Mutating a minibinder against UPF0102 protein F2839_06990

The target is UPF0102 protein F2839_06990 from Actinomycetota bacterium.

Target sequence: MSVNNRQSGNHQSGNQPQENRALGNRWSGNRSSGNRALGRVGENFAAEYLQRRGYFIIDRNWRGGNAEIDIVCQYHATVVFVEVKTRRSVSHGFPIEAITAAKRERMKRAALAWLSEHQHAARAFRFDVISIVLSPEGNHNVSHFENIEL

Starting binder: MNVQIFDAGDYLWQNGPFPLQLQLLSAEGDTVRIRARLWDGRIVTVELEFLSDERVRRTILDERRADQ

Computed backbone of the complex, before any changes:
Amino acid sequence: MSVNNRQSGNHQSGNQPQENRALGNRWSGNRSSGNRALGRVGENFAAEYLQRRGYFIIDRNWRGGNAEIDIVCQYHATVVFVEVKTRRSVSHGFPIEAITAAKRERMKRAALAWLSEHQHAARAFRFDVISIVLSPEGNHNVSHFENIEL
Amino acid sequence: MNVQIFDAGDYLWQNGPFPLQLQLLSAEGDTVRIRARLWDGRIVTVELEFLSDERVRRTILDERRADQ
Repeated sequence: MSVNNRQSGNHQSGNQPQENRALGNRWSGNRSSGNRALGRVGENFAAEYLQRRGYFIIDRNWRGGNAEIDIVCQYHATVVFVEVKTRRSVSHGFPIEAITAAKRERMKRAALAWLSEHQHAARAFRFDVISIVLSPEGNHNVSHFENIEL
Repeated sequence: MNVQIFDAGDYLWQNGPFPLQLQLLSAEGDTVRIRARLWDGRIVTVELEFLSDERVRRTILDERRADQ
């Protein structure tokens, strides 16, 4: 038997509708490090959170340097590159996970590419992480970690 | 029932009242259901289906005033 049992690259995503009950179990660490749709909801909420706190959103989901920046915004004279992490509360709140060396390099490459394309945009820049917990049990929770080291 | 297609960056209330509270009702595959309390006193329940990286179908499942 030499049949490719894979139809497309997303077999696990379209997994049987009956997996809805397993979805409750999968909310604490499904195969993709987060539901893609859930992550997009979190990114939108993070942008609104920043705007309410006086940040000016410049770009969202910006691609460059073979990487992506979730949010680019400005706070006073500083350009802020933001990574958004969205999690479910069914597995109690997590501390922000350490950023791997590979992720740090991608974030740096994307930021440098953005700065190269937006000359004169800032006198300083920094990296932030926003962690959002969305829960069926209650209201959301936001943790904003400013000026993280990469 | 209001059904609209949005760019992925605009599907929430970016041009309207900011949600004061969000509650995740479900997340399955490319679909998320949320309930949001808005600044203007509405409580909306929406379903967001991500049709692609660029397109979201938003369906308003319920909408009421918080004090109604």

All structures and binding changes here are computed predictions, not measurements.

Problem: Would S26K hurt how this binder sticks to the target?

Solution: Yes, it is predicted to hurt. S26, on the binder's second strand, has no steady target contact, and the lysine mutant cannot be placed reliably. Contacts don't explain this, though extra positive charge may suit an arginine-rich target poorly.

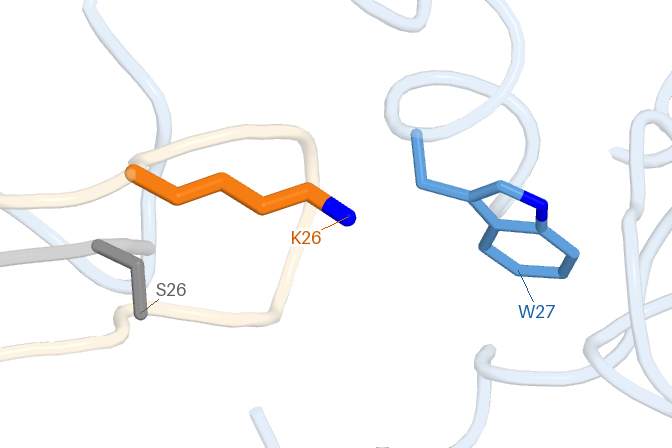
S26K near target W27, with the old side chain gray, the new one orange and target residues blue. Here and below, any dashes link polar atoms that lie close in one sampled model; a bond that most other predictions lack is treated as absent in the text.

Problem: What does Q23M do to binding?

Solution: It weakens predicted binding. Q23, on the same strand, rests against target P136 and hydrogen-bonds to its backbone. Methionine cannot donate that bond, which may be why the mutant finds no dependable pose.

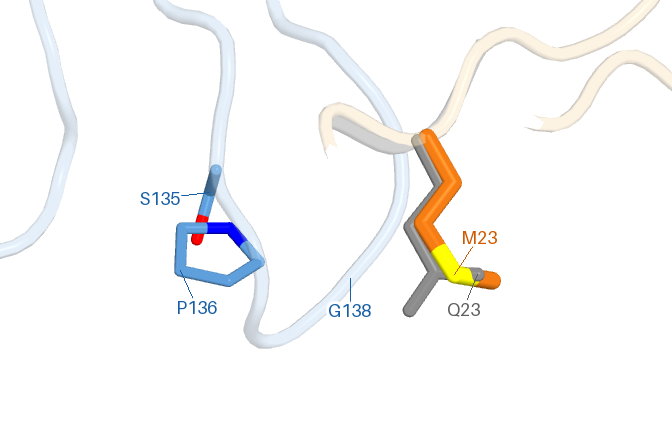
Q23M laid onto the earlier pose, with target S135, P136 and G138.

Problem: What does E28K do to the binder's affinity for the target?

Solution: It lowers the computed affinity. E28, further along that strand, has no steady partner, yet reversing its charge leaves the docking uncertain. Contacts offer no explanation.

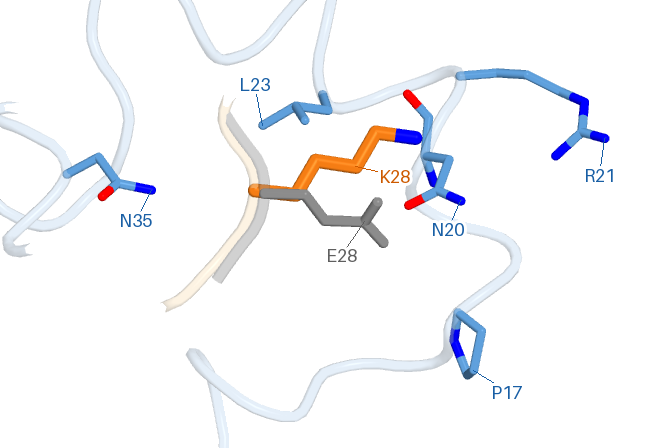
E28K laid onto the earlier pose, near target N20, R21 and N35.

Problem: Would L22Y and L25V together be worth keeping?

Solution: No, predicted binding declines, and the pose becomes unreliable. Binder L22 nestles against target F45 and L134, with backbone hydrogen bonds to H140, while L25 makes no steady contact. Tyrosine may fit that greasy patch poorly, but the mutations are not tested separately.

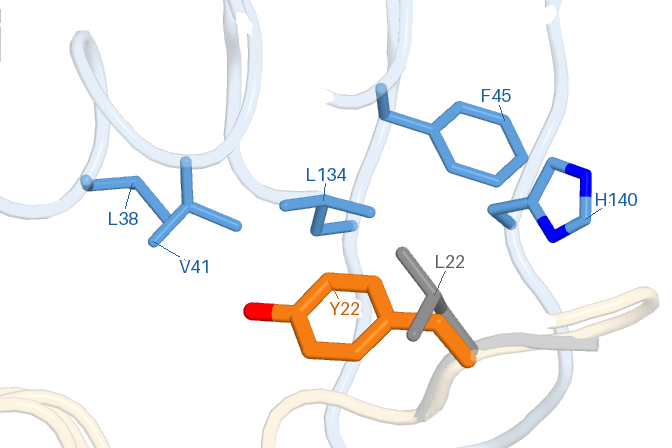
L22Y laid onto the earlier pose, with target F45, L134 and H140.

Problem: Would E28A with D30E hurt binding?

Solution: Yes, the pair is predicted to hurt, and no convincing complex emerges. Binder E28 has no steady contact, and the loop residue D30 only grazes target A37. Losing E28's charge is a feature shared with E28K, but either mutation could be responsible.

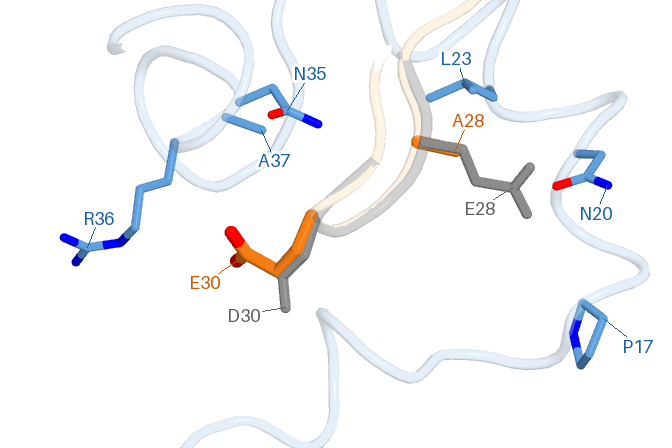
D30E and E28A laid onto the earlier pose, near target N35, R36 and A37.

Problem: What does L20Y do to binding?

Solution: It weakens modelled binding. L20, on the binder's second strand, just brushes target H140, and the tyrosine mutant has no trustworthy placement. So faint a contact explains little, and the starting design remains the incumbent.

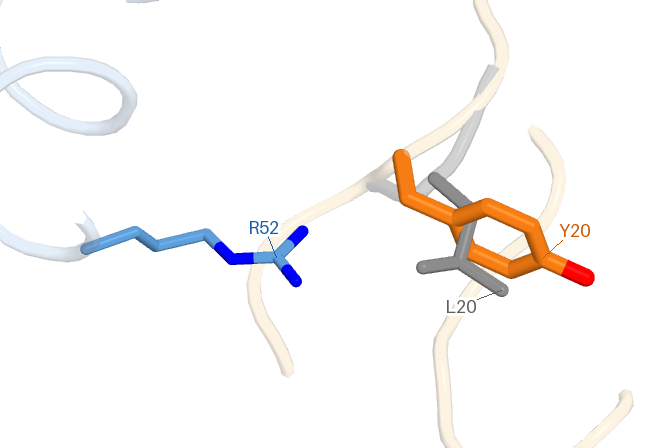
L20Y laid onto the earlier pose, near target R52.

Problem: What does D10S do to affinity?

Solution: It raises predicted affinity greatly, making this mutant the incumbent. The binder's loop residue D10 has no steady contact, and serine only skims target N44, but the whole pose shifts. Binder Q21 gains a hydrogen bond to the backbone of target G138, and binder V32 meets target L38. Meanwhile, binder F18 leaves target F45, and binder L22 loses a backbone bond to target H140. A small, neutral residue may let the loop settle better.

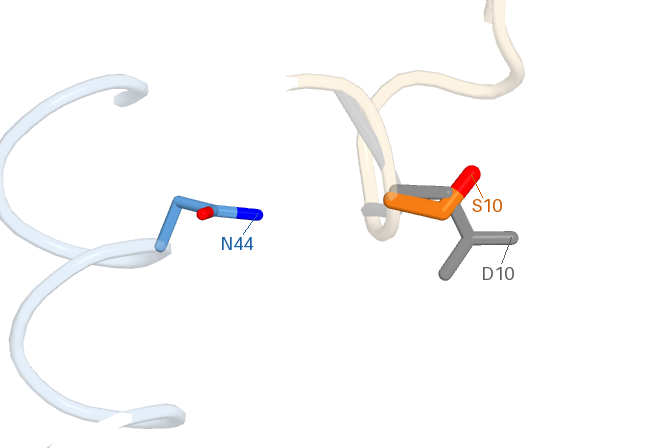
D10S near target N44, with the old binder laid onto the new pose.

Problem: Would L12F be worth keeping?

Solution: Yes, computed binding improves, and it joins D10S in the incumbent. In the same loop, leucine leans on target N44, whereas phenylalanine lies against target E48. The pose shifts, and binder A8 gains a backbone hydrogen bond to N44. The broad, nonpolar ring plausibly covers this target helix better.

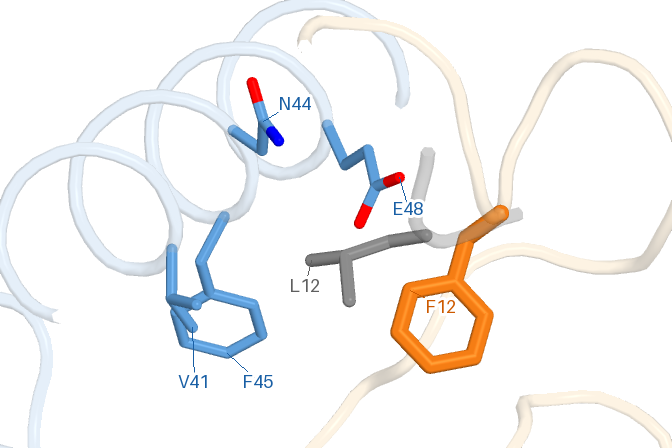
L12F with target V41, N44, F45 and E48.

Problem: Would I5E hurt binding?

Solution: Yes, it is expected to hurt. Neither residue makes steady target contact from the binder's first strand, but the salt bridge between binder D53 and target R40 disappears. The effect looks indirect, perhaps because glutamate suits a strand less well than isoleucine.

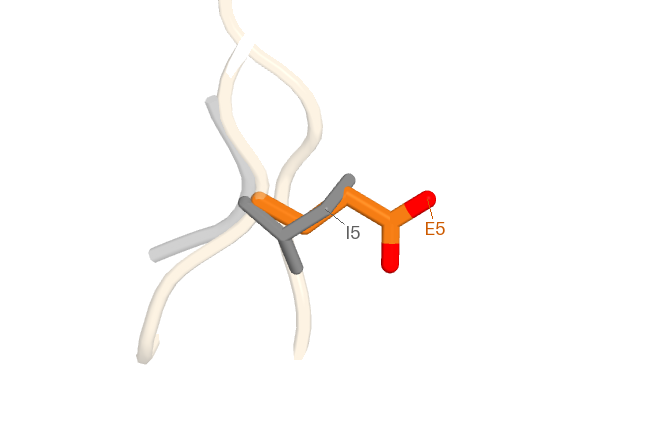
I5E with the old binder laid onto the new pose and no target residue close enough to draw.

Problem: What do A27G and E28I do to binding?

Solution: They weaken predicted binding sharply, leaving the docking unresolved. Binder A27 lightly touches target N35, L38 and R88, and binder E28 grazes N35. Glycine could loosen the strand, or the lost glutamate could matter again; the pair cannot tell us which.

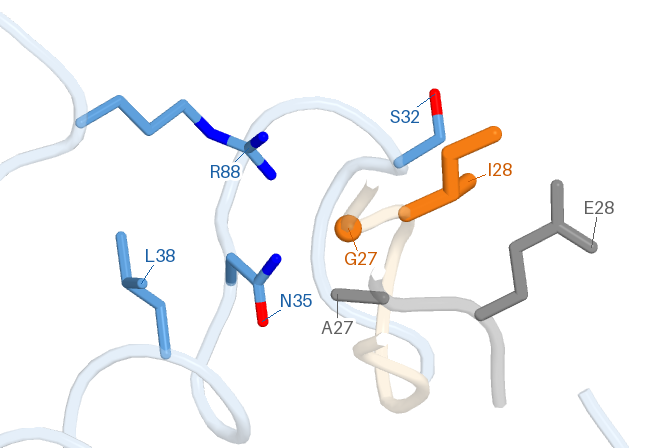
A27G and E28I with target S32, N35, L38 and R88.

Problem: What do L22I and D30A do to affinity?

Solution: They lower modelled affinity substantially, with no reliable pose. Binder L22 sits against target F45 and L134, while binder D30 only skirts target A37. Isoleucine branches closer to the backbone and may fit less well, though removing D30's charge could also contribute.

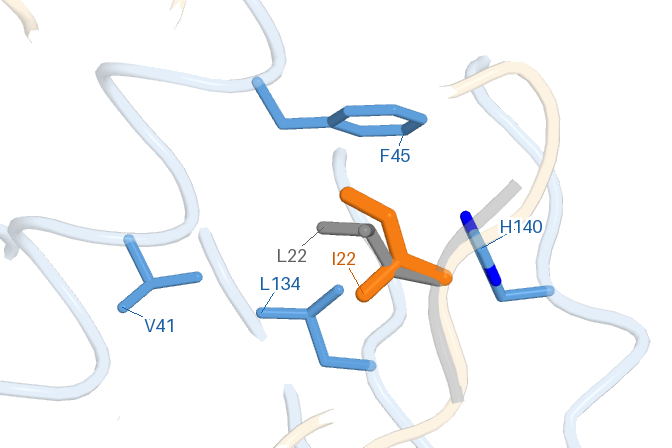
L22I laid onto the earlier pose, with target V41, F45, L134 and H140.

Problem: Would G29L be worth keeping?

Solution: No, predicted binding declines steeply. The backbone of binder G29 hydrogen-bonds to target N35, and the leucine mutant cannot be docked with confidence. This loop may need a bend that glycine adopts more easily.

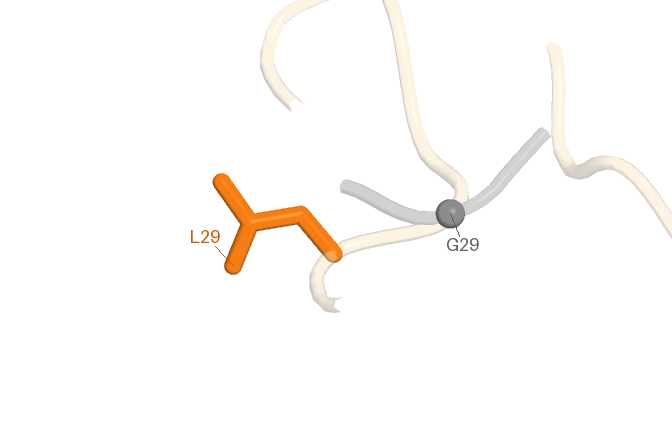
G29L laid onto the earlier pose, with no target residue close enough to draw.

Problem: Would L20V hurt binding?

Solution: Yes, it is predicted to hurt badly. In the incumbent, binder L20 now rests against target R52, whereas valine only brushes target H140. With tyrosine also faring worse earlier, leucine's particular length and shape seem to matter.

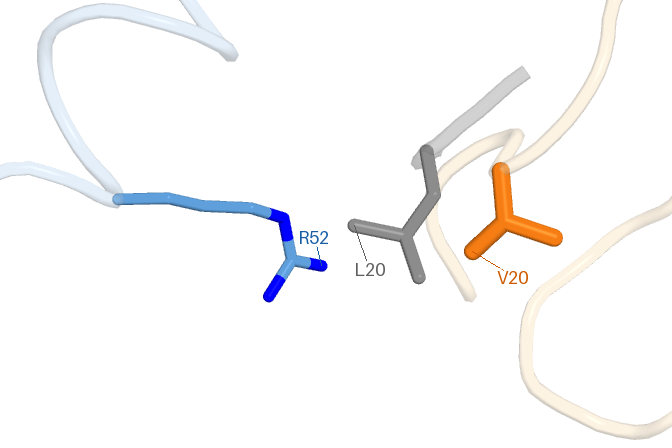
L20V near target R52.

Problem: What does F12H do to binding?

Solution: It weakens computed binding considerably. Binder F12 lies against target E48, which histidine scarcely reaches. Binder F18 picks up target F45 and Y49, but that does not compensate. Since phenylalanine also beats leucine, position 12 appears to favor a side chain that is both large and nonpolar.

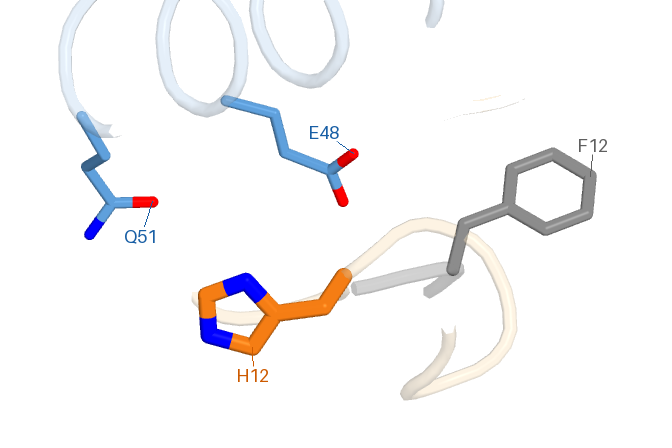
F12H near target E48 and Q51, with the old binder laid onto the new pose.

Problem: What does L24F do to affinity?

Solution: It lowers predicted affinity sharply. Binder L24 tucks against target L38, L134 and S135, and its backbone pairs with that of S135. The phenylalanine mutant has no credible pose, suggesting that the ring fits this spot poorly.

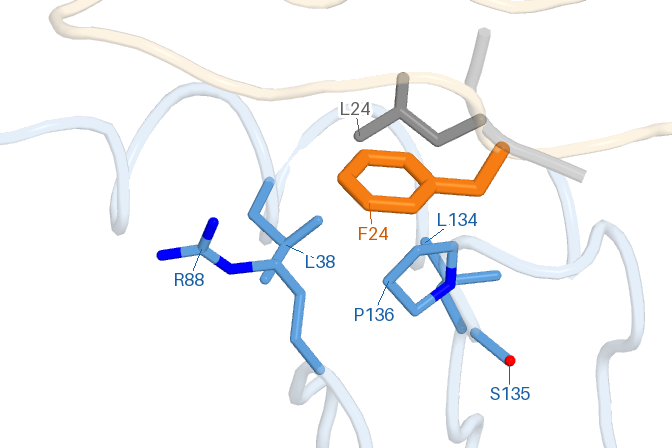
L24F with target L38, R88, L134, S135 and P136.

Problem: Would A8G be worth keeping?

Solution: No, modelled binding falls a long way. Binder A8's backbone hydrogen-bonds to target N44, while glycine holds no steady contact. As the pose shifts, binder G9 trades its backbone bond to target R60 for one to N44. Binder F18 and L48 gain target F45 and V41 respectively, but binder V32 loses target L38. A second consecutive glycine may make the loop too flexible.

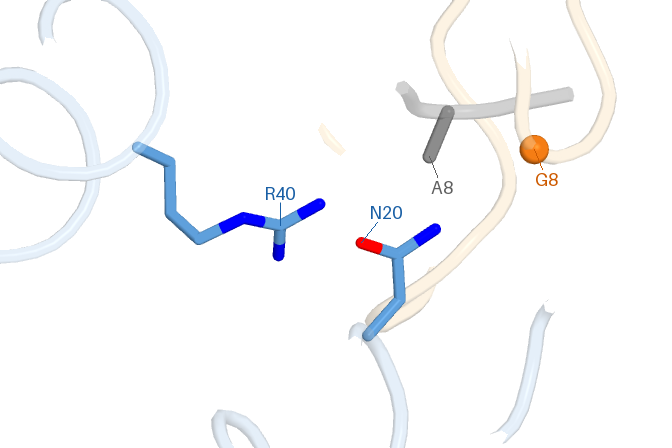
A8G near target N20 and R40.

Problem: Would L24M hurt binding?

Solution: Yes, it is predicted to hurt severely. Methionine is hydrophobic too, yet it gives no dependable pose in place of leucine's contacts with target L38, L134 and S135. Together with L24F, this suggests that greasiness alone is not enough.

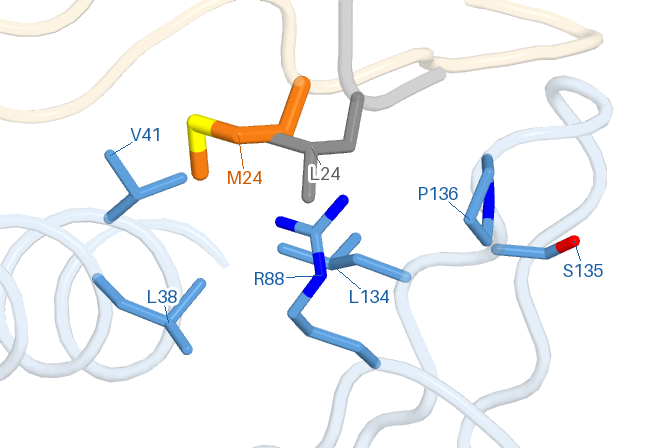
L24M with target L38, V41, L134 and S135.

Problem: What do L24I and A27G do to binding?

Solution: They weaken predicted binding greatly, and the placement becomes uncertain. Both binder positions border target L38, L24 closely and A27 lightly. A preference for leucine's shape at 24 would fit, but A27G also appears in an earlier losing pair, so the cause stays open.

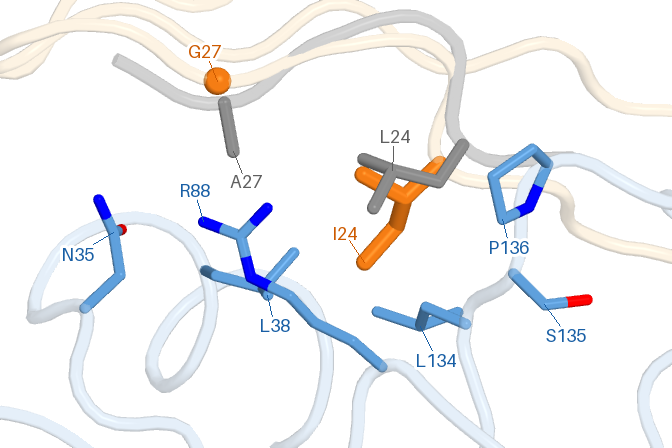
L24I and A27G laid onto the earlier pose, with target L38, R88, L134 and S135.

Problem: What do Y11N and D30E do to affinity?

Solution: They raise predicted affinity, and both enter the incumbent. Binder Y11 leans on and hydrogen-bonds to target N44, whereas asparagine hydrogen-bonds to target E48. Binder position 30 grazes target A37 either way. The gain comes despite losing binder A8's backbone bond to N44 and binder D53's salt bridge with target R40. The new bond to E48 is a plausible reason, but neither mutation is tested alone.

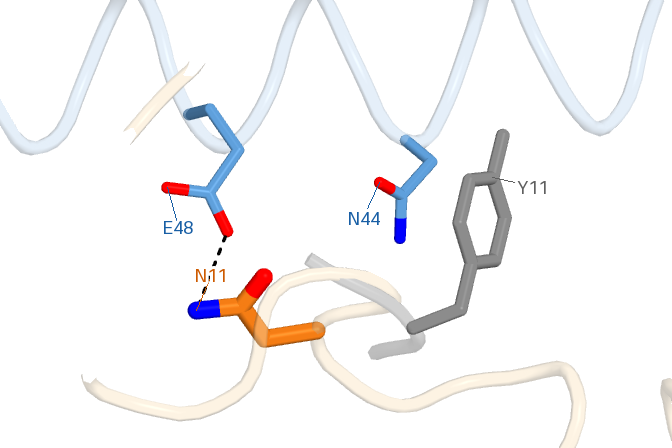
Y11N with target N44 and E48, with the old binder laid onto the new pose.

The best design overall carries D10S, Y11N, L12F and D30E. It is predicted to bind far better than the start, with a confidently modelled interface.

Final binder: MNVQIFDAGSNFWQNGPFPLQLQLLSAEGETVRIRARLWDGRIVTVELEFLSDERVRRTILDERRADQ

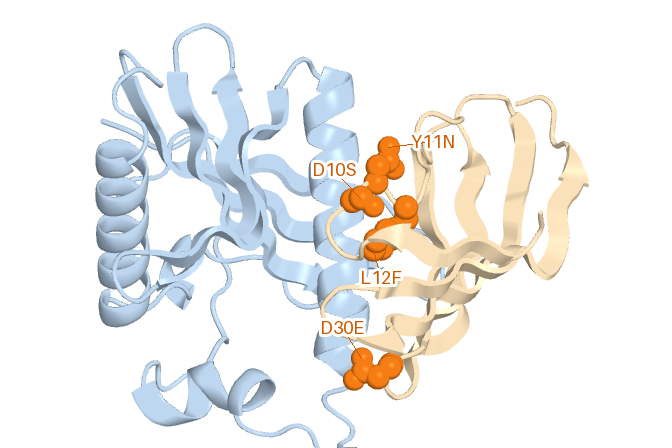
The final complex, with the target pale blue, the binder pale orange and side chains that differ from the start as orange spheres.

For this target, the predictions favor a strand with leucines at binder positions 22 and 24, covering target F45, L134 and L38 and pairing with the backbone of target S135. Between them, binder Q23 supplies a hydrogen bond to the backbone of target P136. Binder V32, L48 and F50 add hydrophobic cover around target V41, though they are never mutated.

Along the target helix bearing N44 and E48, the predictions favor a small, neutral serine at binder position 10 and a large, nonpolar phenylalanine at 12, which ends up against target V41 and N44. Asparagine at 11, bonding to E48, does well in company with glutamate at 30.

The models argue against replacing the binder's leucines at 20 and 24, even with other hydrophobic residues, and against glycine at 8, histidine at 12, methionine at 23 or leucine at 29. They also disfavor lysine at 26 or 28 and glutamate at 5, so a position with little target contact is not necessarily free to change.